A tyrosine on a helix marks this site, with leucines, an isoleucine and a valine offering nonpolar surface around it and several acidic side chains at the margins. It belongs to a metalloregulator ArsR/SmtB family transcription factor from Nicoliella spurrieriana. The binder is an antibody Fv. Every structure and binding effect described here, however plausible, is a computed prediction and not a measurement.

Target sequence: MLSNINRLKILYLLDGQALSVNQIAEAIQLEQSAVSHQLKILRDFQLVNVNQVGKNKEYQVDDPHIFDIINEAVEHSDHVMRGVEHGK

Starting binder: VH: EVQLVESGAEVKKPGSSVKVSCMASGGTFSTQGFSWVRQAPGQGLEWMGGIFLRSGSTNYAQKFQGRVTITADASTSTVYMELSSLRSEDTAVYYCARIEIVDSGFKITDILDVWGQGTTVTVSS VL: QSALTQPASLSGSPGQSITISCSGSSSNVRRLDAISWYQQHPGKAPKLIIYDDSKRPSGVSDRLSGSKSGTTASLTISGLQAEDEADYYCSSNKYFGESVFGGGTKLTVL

Binder residues carry the prefix H: for the heavy chain or L: for the light chain, numbered sequentially along each, and target residues have no prefix. At the outset, CDR-H3 lies against Tyr12 and its neighbours, CDR-H2 meets Gln23 and Glu26, and the light chain covers the loop from Asp15 to Leu19. Each mutant is compared with the parent sequence, meaning the best design so far.

The first mutant, L:Arg30Lys, alters a CDR-L1 arginine that forms a salt bridge with Asp15. Predicted consequence of the edit: preserved binding. The lysine keeps the positive charge but finds no steady partner, which suggests that this salt bridge contributes little. The parent sequence stays as it is.

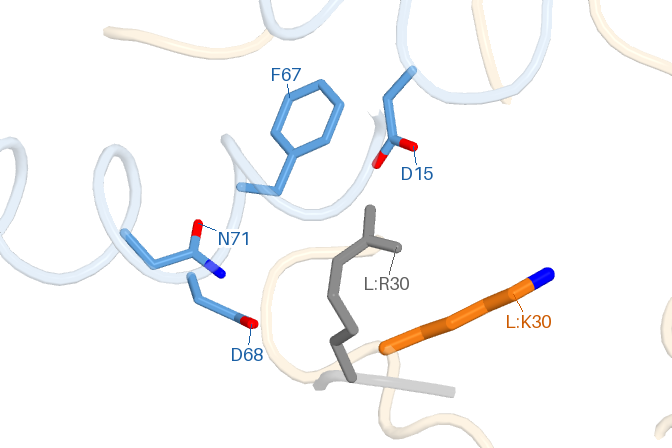
L:Arg30Lys near Asp15, Phe67, Asp68 and Asn71, with the old side chain gray, the new one orange and target residues blue. Throughout, dashed lines are the polar contacts of just the one model drawn; the discussion ignores those that don't recur across predictions.

H:Leu53Asn changes a CDR-H2 leucine that has no steady contact with the target. Probably, the edit leaves the binder holding the target about as tightly, the prediction indicates. The asparagine makes no lasting contact either, so polarity appears to matter little here. The leucine stays.

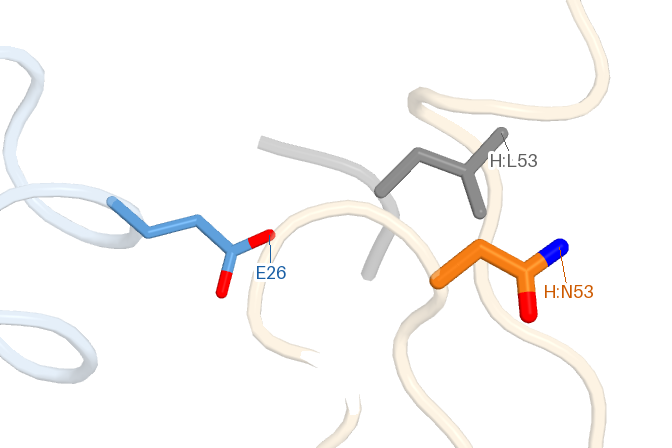
H:Leu53Asn beside Glu26.

In CDR-H3, H:Ile101Thr replaces a side chain that only grazes Glu26 and Ala27. As modelled, the edit seems to leave affinity intact. The threonine loses that light touch, H:Ser55 loses its backbone hydrogen bond to Glu26, and L:Asp33 comes near the like-charged Asp15. These shifts apparently cost little, but the edit is not kept.

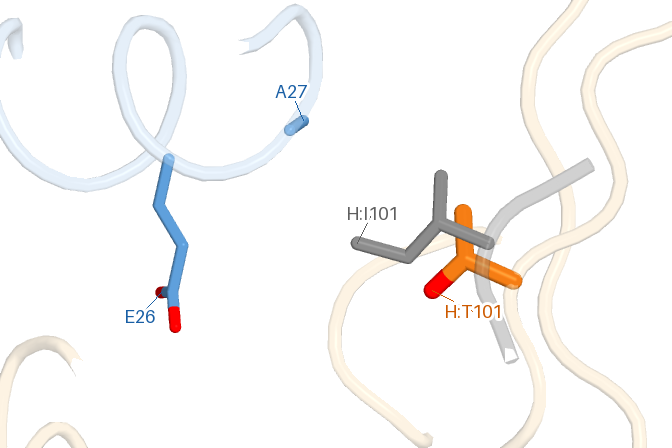
H:Ile101Thr with Glu26 and Ala27.

L:Phe96Tyr adds a hydroxyl to a CDR-L3 residue that rests on Leu13, Leu19 and Ala27 and makes a backbone hydrogen bond to Gln17. The computed consequence is preserved binding. The tyrosine lies against Leu19 and Gln23 and hydrogen-bonds to the latter, perhaps an even trade for the contacts it gives up. The phenylalanine remains.

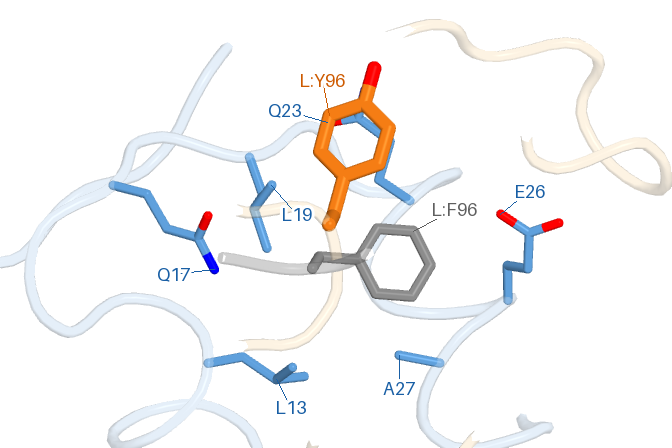
L:Phe96Tyr among Leu13, Gln17, Leu19, Gln23 and Ala27.

H:Ile108Gly removes a CDR-H3 side chain that packs against Ile28. The edit probably leaves the binder gripping the target far less tightly, by prediction, and is dropped. The mutant cannot be placed on the target with confidence, so its contacts are unknown. Glycine presumably both empties a hydrophobic contact and loosens the loop.

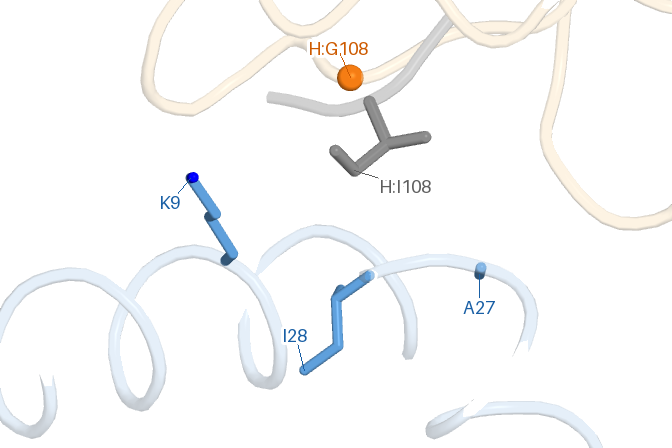
H:Ile108Gly, laid onto the pose of the parent sequence, with Lys9, Ala27 and Ile28.

The next mutant combines H:Ser57Ile and L:Phe96Thr. The CDR-H2 serine touches and hydrogen-bonds to Gln23, while the phenylalanine covers Leu13, Leu19 and Ala27. In the prediction, the pair seems to diminish affinity, and neither edit is kept. No reliable pose emerges. Losing the serine hydroxyl, the aromatic ring or both could be responsible.

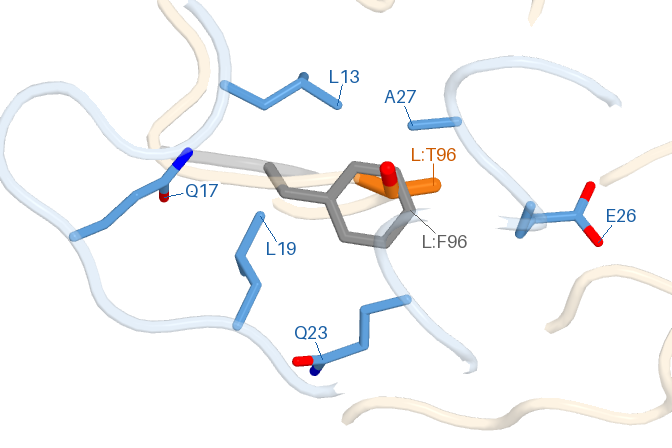
L:Phe96Thr with Leu13, Leu19, Gln23 and Ala27.

L:Gly97Thr puts a side chain on a CDR-L3 position with no steady target contact. Predicted consequence: greatly strengthened binding. The threonine itself merely brushes Gln17, but H:Ser55 now packs against Gln23, and H:Ile101 settles on Glu26 and Ala27. Because threonine restricts the backbone more than glycine does, it may steady the loop and help seat the whole Fv. This mutant becomes the parent sequence.

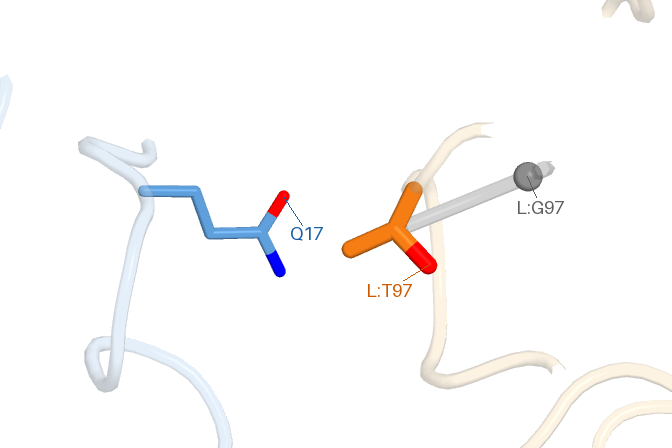
L:Gly97Thr near Gln17, with the old binder laid onto the new pose.

L:Leu32Arg introduces a charge at a CDR-L1 position that makes no lasting contact with the target. The edit is expected to leave the binder attached less tightly, and it is discarded. The arginine does reach Phe67 and Asn71, so contacts alone do not explain the loss. Possibly the leucine supports its own loop, or the new charge lacks a suitable partner.

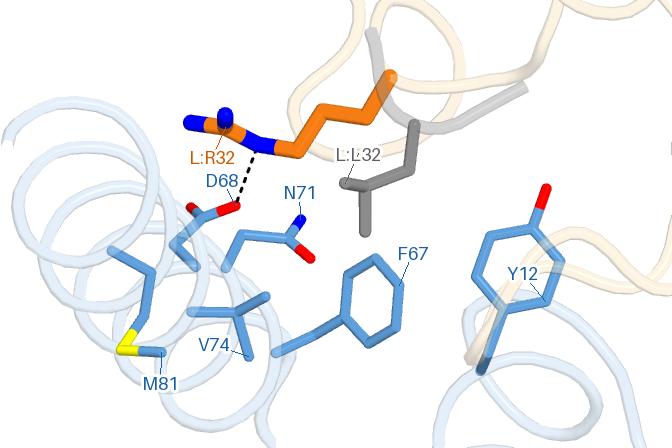
L:Leu32Arg with Tyr12, Phe67, Asp68 and Asn71.

H:Arg54Leu alters a CDR-H2 residue that lies against Glu26 and makes a backbone hydrogen bond to it. The edit seems to diminish the computed affinity, so the arginine stays. Leucine retains both interactions. What disappears is the positive charge, which may be useful beside an acidic residue even without a salt bridge.

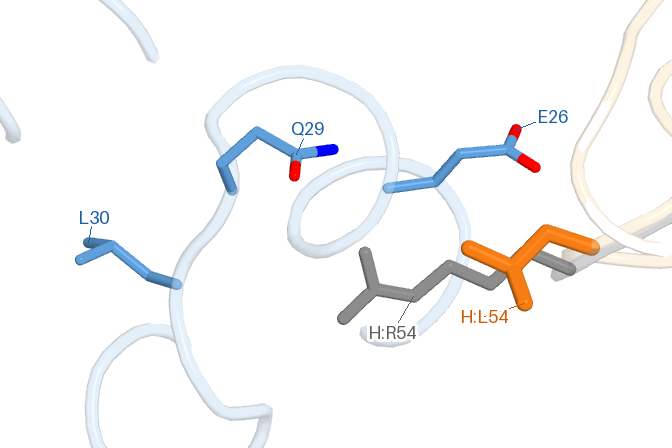
H:Arg54Leu beside Glu26, Gln29 and Leu30.

H:Ser57Thr and L:Lys94Thr arrive together. The serine hydrogen-bonds to Gln23, and the CDR-L3 lysine lies along Tyr12 while bonding to the backbone of Tyr12 and Asp15. The modelled consequence is weakened binding, and both edits are dropped. H:Thr57 touches Gln23 without the hydrogen bond, and L:Thr94 only skims Gln17. H:Ile108 also leaves Lys9, and L:Asp33 loses a hydrogen bond to Tyr12. Threonine is probably too short to stand in for the lysine, although the two edits cannot be judged separately.

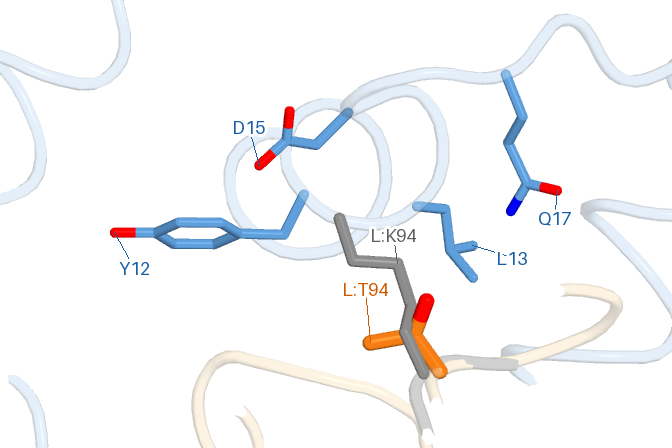
L:Lys94Thr with Tyr12, Leu13, Asp15 and Gln17.

L:Ile35Val trims a CDR-L1 residue that sits away from the target. Probably, the edit leaves the binder bound just as tightly, going by the prediction. Valine makes no contact either, and the missing methyl group appears harmless. The parent sequence is unchanged.

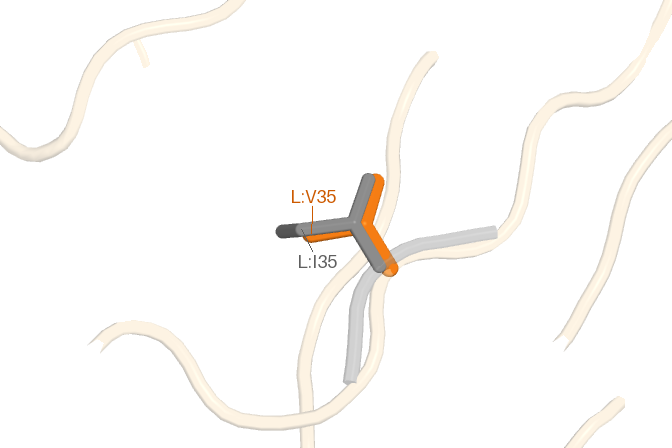
L:Ile35Val, with no target residue close enough to be drawn.

H:Phe106Val replaces a CDR-H3 ring that leans on Tyr12 and Val74. As computed, the edit seems to enhance affinity. Valine keeps those contacts, adds Leu8 and Ser77, and makes a backbone hydrogen bond to Ser77. Next door, H:Lys107 gains packing on Val74 and a salt bridge with Asp78, though L:Asp53 also approaches that acid. The smaller side chain likely lets the loop sit closer to the helices. The edit joins the parent sequence.

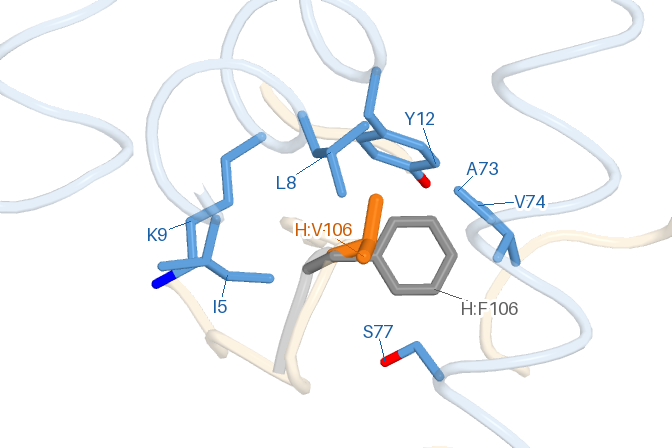
H:Phe106Val among Leu8, Tyr12, Val74 and Ser77.

Another mutant pairs H:Leu53Ile with L:Tyr95Lys. The leucine is just within reach of Glu26. The CDR-L3 tyrosine by now spreads over Leu13, Leu19, Gln23, Glu26 and Ala27, hydrogen-bonding to Glu26 and the Gln23 backbone, and through a backbone bond to Gln17. Predicted consequence: severely weakened binding, so neither edit survives. H:Ile53 has no steady contact, and L:Lys95 keeps only Ala27 and the Gln17 bond. L:Phe96 picks up Ala27, but H:Arg54 lets go of Glu26 and H:Ser55 of Asn22. The lost ring is the likelier cause, though this mutant does not isolate it.

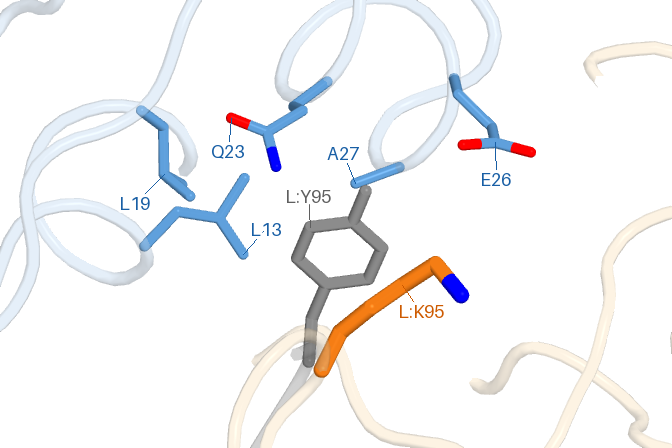
L:Tyr95Lys with Leu13, Leu19, Gln23, Glu26 and Ala27.

L:Tyr95Glu changes the same tyrosine alone, exchanging its broad ring for an acid. The edit is predicted to leave the binder holding on less tightly, and it is rejected. Glutamate retains Leu13, Ala27 and the Gln17 bond but brings its charge close to Glu26. L:Phe96 again gains Ala27, while H:Val106 loses its bond to Ser77. Since both charged replacements shed packing and hydrogen bonds, the position appears to suit a neutral ring with a polar tip.

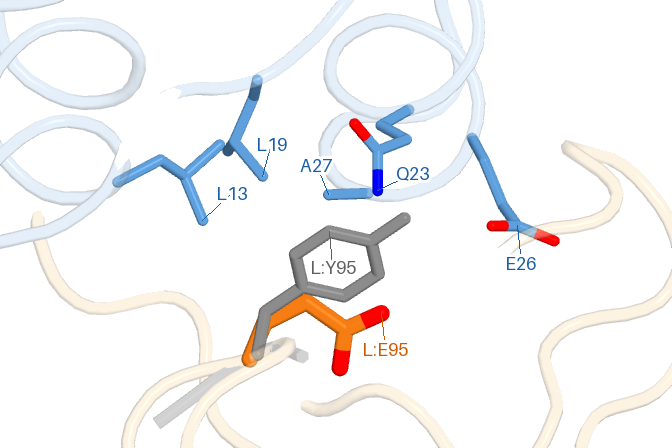
L:Tyr95Glu with Leu13, Leu19, Gln23, Glu26 and Ala27.

H:Phe52Tyr comes with H:Asp110Ile. The CDR-H2 phenylalanine rests against Glu26, and the CDR-H3 aspartate has no steady target contact. The pair seems to enhance the modelled affinity. Tyrosine packs on Glu26 as before and isoleucine stays clear of the target, while L:Arg31 gains a hydrogen bond to Asn71. Local contacts offer little explanation, although removing a negative charge may help against an acidic surface. Neither edit can take sole credit, and both enter the parent sequence.

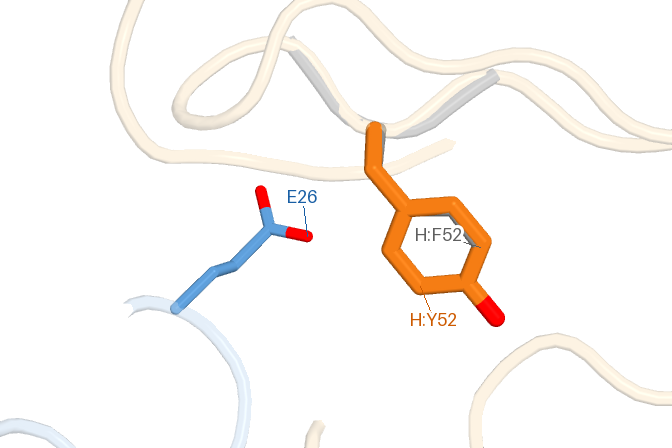
H:Phe52Tyr beside Glu26.

H:Gln32Leu and H:Ile101Leu change a CDR-H1 glutamine without steady contacts and the isoleucine lying on Glu26 and Ala27. The expected consequence is weakened binding, and the pair is set aside. H:Leu32 now touches Glu26, H:Leu101 shifts to Ala27 and Gln29, and packing is lost between H:Ser55 and Glu26 and between L:Phe96 and Gln23. Either leucine might disturb the fit along this helix.

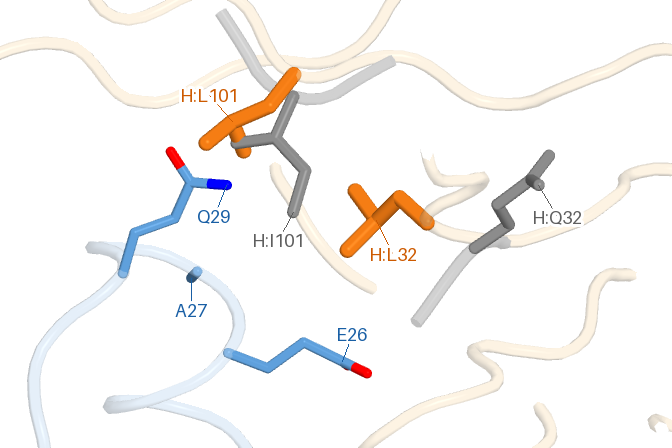
H:Ile101Leu and H:Gln32Leu with Glu26, Ala27 and Gln29.

H:Val106Leu lengthens the side chain that now nestles against Leu8, Ala73, Val74 and Ser77. Probably, the edit leaves the binder less tightly bound, according to the prediction, so valine stays. Leucine reaches Ile5 and Tyr12 but gives up Ala73 and Ser77. H:Lys107 loses Val74 and its Asp78 salt bridge, and H:Ile108 loses Lys9. As with phenylalanine, extra bulk appears to hold the loop away from the helix bearing Asp78.

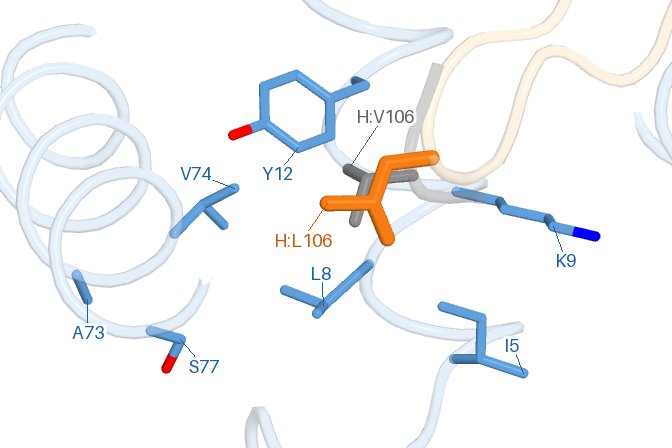
H:Val106Leu among Ile5, Leu8, Tyr12, Ala73, Val74 and Ser77.

L:Asp33Gln neutralizes a CDR-L1 residue that touches Tyr12 and hydrogen-bonds to it. The edit seems to leave the predicted affinity intact. Glutamine makes the same contacts, suggesting that the charge is unnecessary, while L:Arg31 loses its hold on Asn71 and Val74. The edit is not carried forward.

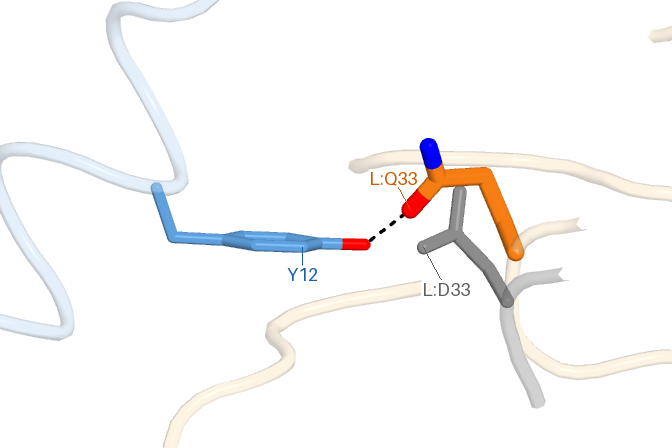
L:Asp33Gln beside Tyr12.

The best design overall carries L:Gly97Thr, H:Phe106Val, H:Phe52Tyr and H:Asp110Ile. It is predicted to bind far better than the starting antibody, with a confidently modelled interface.

Final binder: VH: EVQLVESGAEVKKPGSSVKVSCMASGGTFSTQGFSWVRQAPGQGLEWMGGIYLRSGSTNYAQKFQGRVTITADASTSTVYMELSSLRSEDTAVYYCARIEIVDSGVKITIILDVWGQGTTVTVSS VL: QSALTQPASLSGSPGQSITISCSGSSSNVRRLDAISWYQQHPGKAPKLIIYDDSKRPSGVSDRLSGSKSGTTASLTISGLQAEDEADYYCSSNKYFTESVFGGGTKLTVL

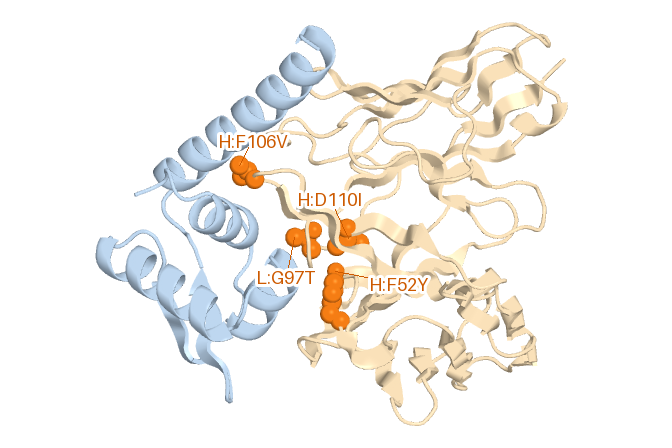
The final complex, with the target pale blue, the binder pale orange and side chains that differ from the start as orange spheres.

For this target, the predictions favor close nonpolar packing around Tyr12, edged with polar contacts. CDR-H3 needs the hydrophobic H:Ile108 against Ile28 and its neighbours, and does best with a compact valine at H:106, which lets H:Lys107 pair with Asp78. CDR-L3 is best served by tyrosine at L:95, spanning from Leu13 to Glu26, and by threonine instead of glycine at L:97. Either phenylalanine or tyrosine served at L:96 in the starting design.

Along Gln23 and Glu26, the predictions favor arginine at H:54, and the best design also uses a ring at H:52 and serines at H:55 and H:57. H:Ser57 and L:Lys94, which reaches the backbone near Tyr12, look worth keeping, though each was changed only alongside another edit. Aspartate and glutamine partner Tyr12 about equally well from L:33.

The changes to avoid are glycine at H:108, larger side chains at H:106, charged replacements at L:95, leucine at H:54 and arginine at L:32. Additional contacts do not by themselves improve predicted binding, and the largest gain comes from a residue that scarcely meets the target but appears to help others fit.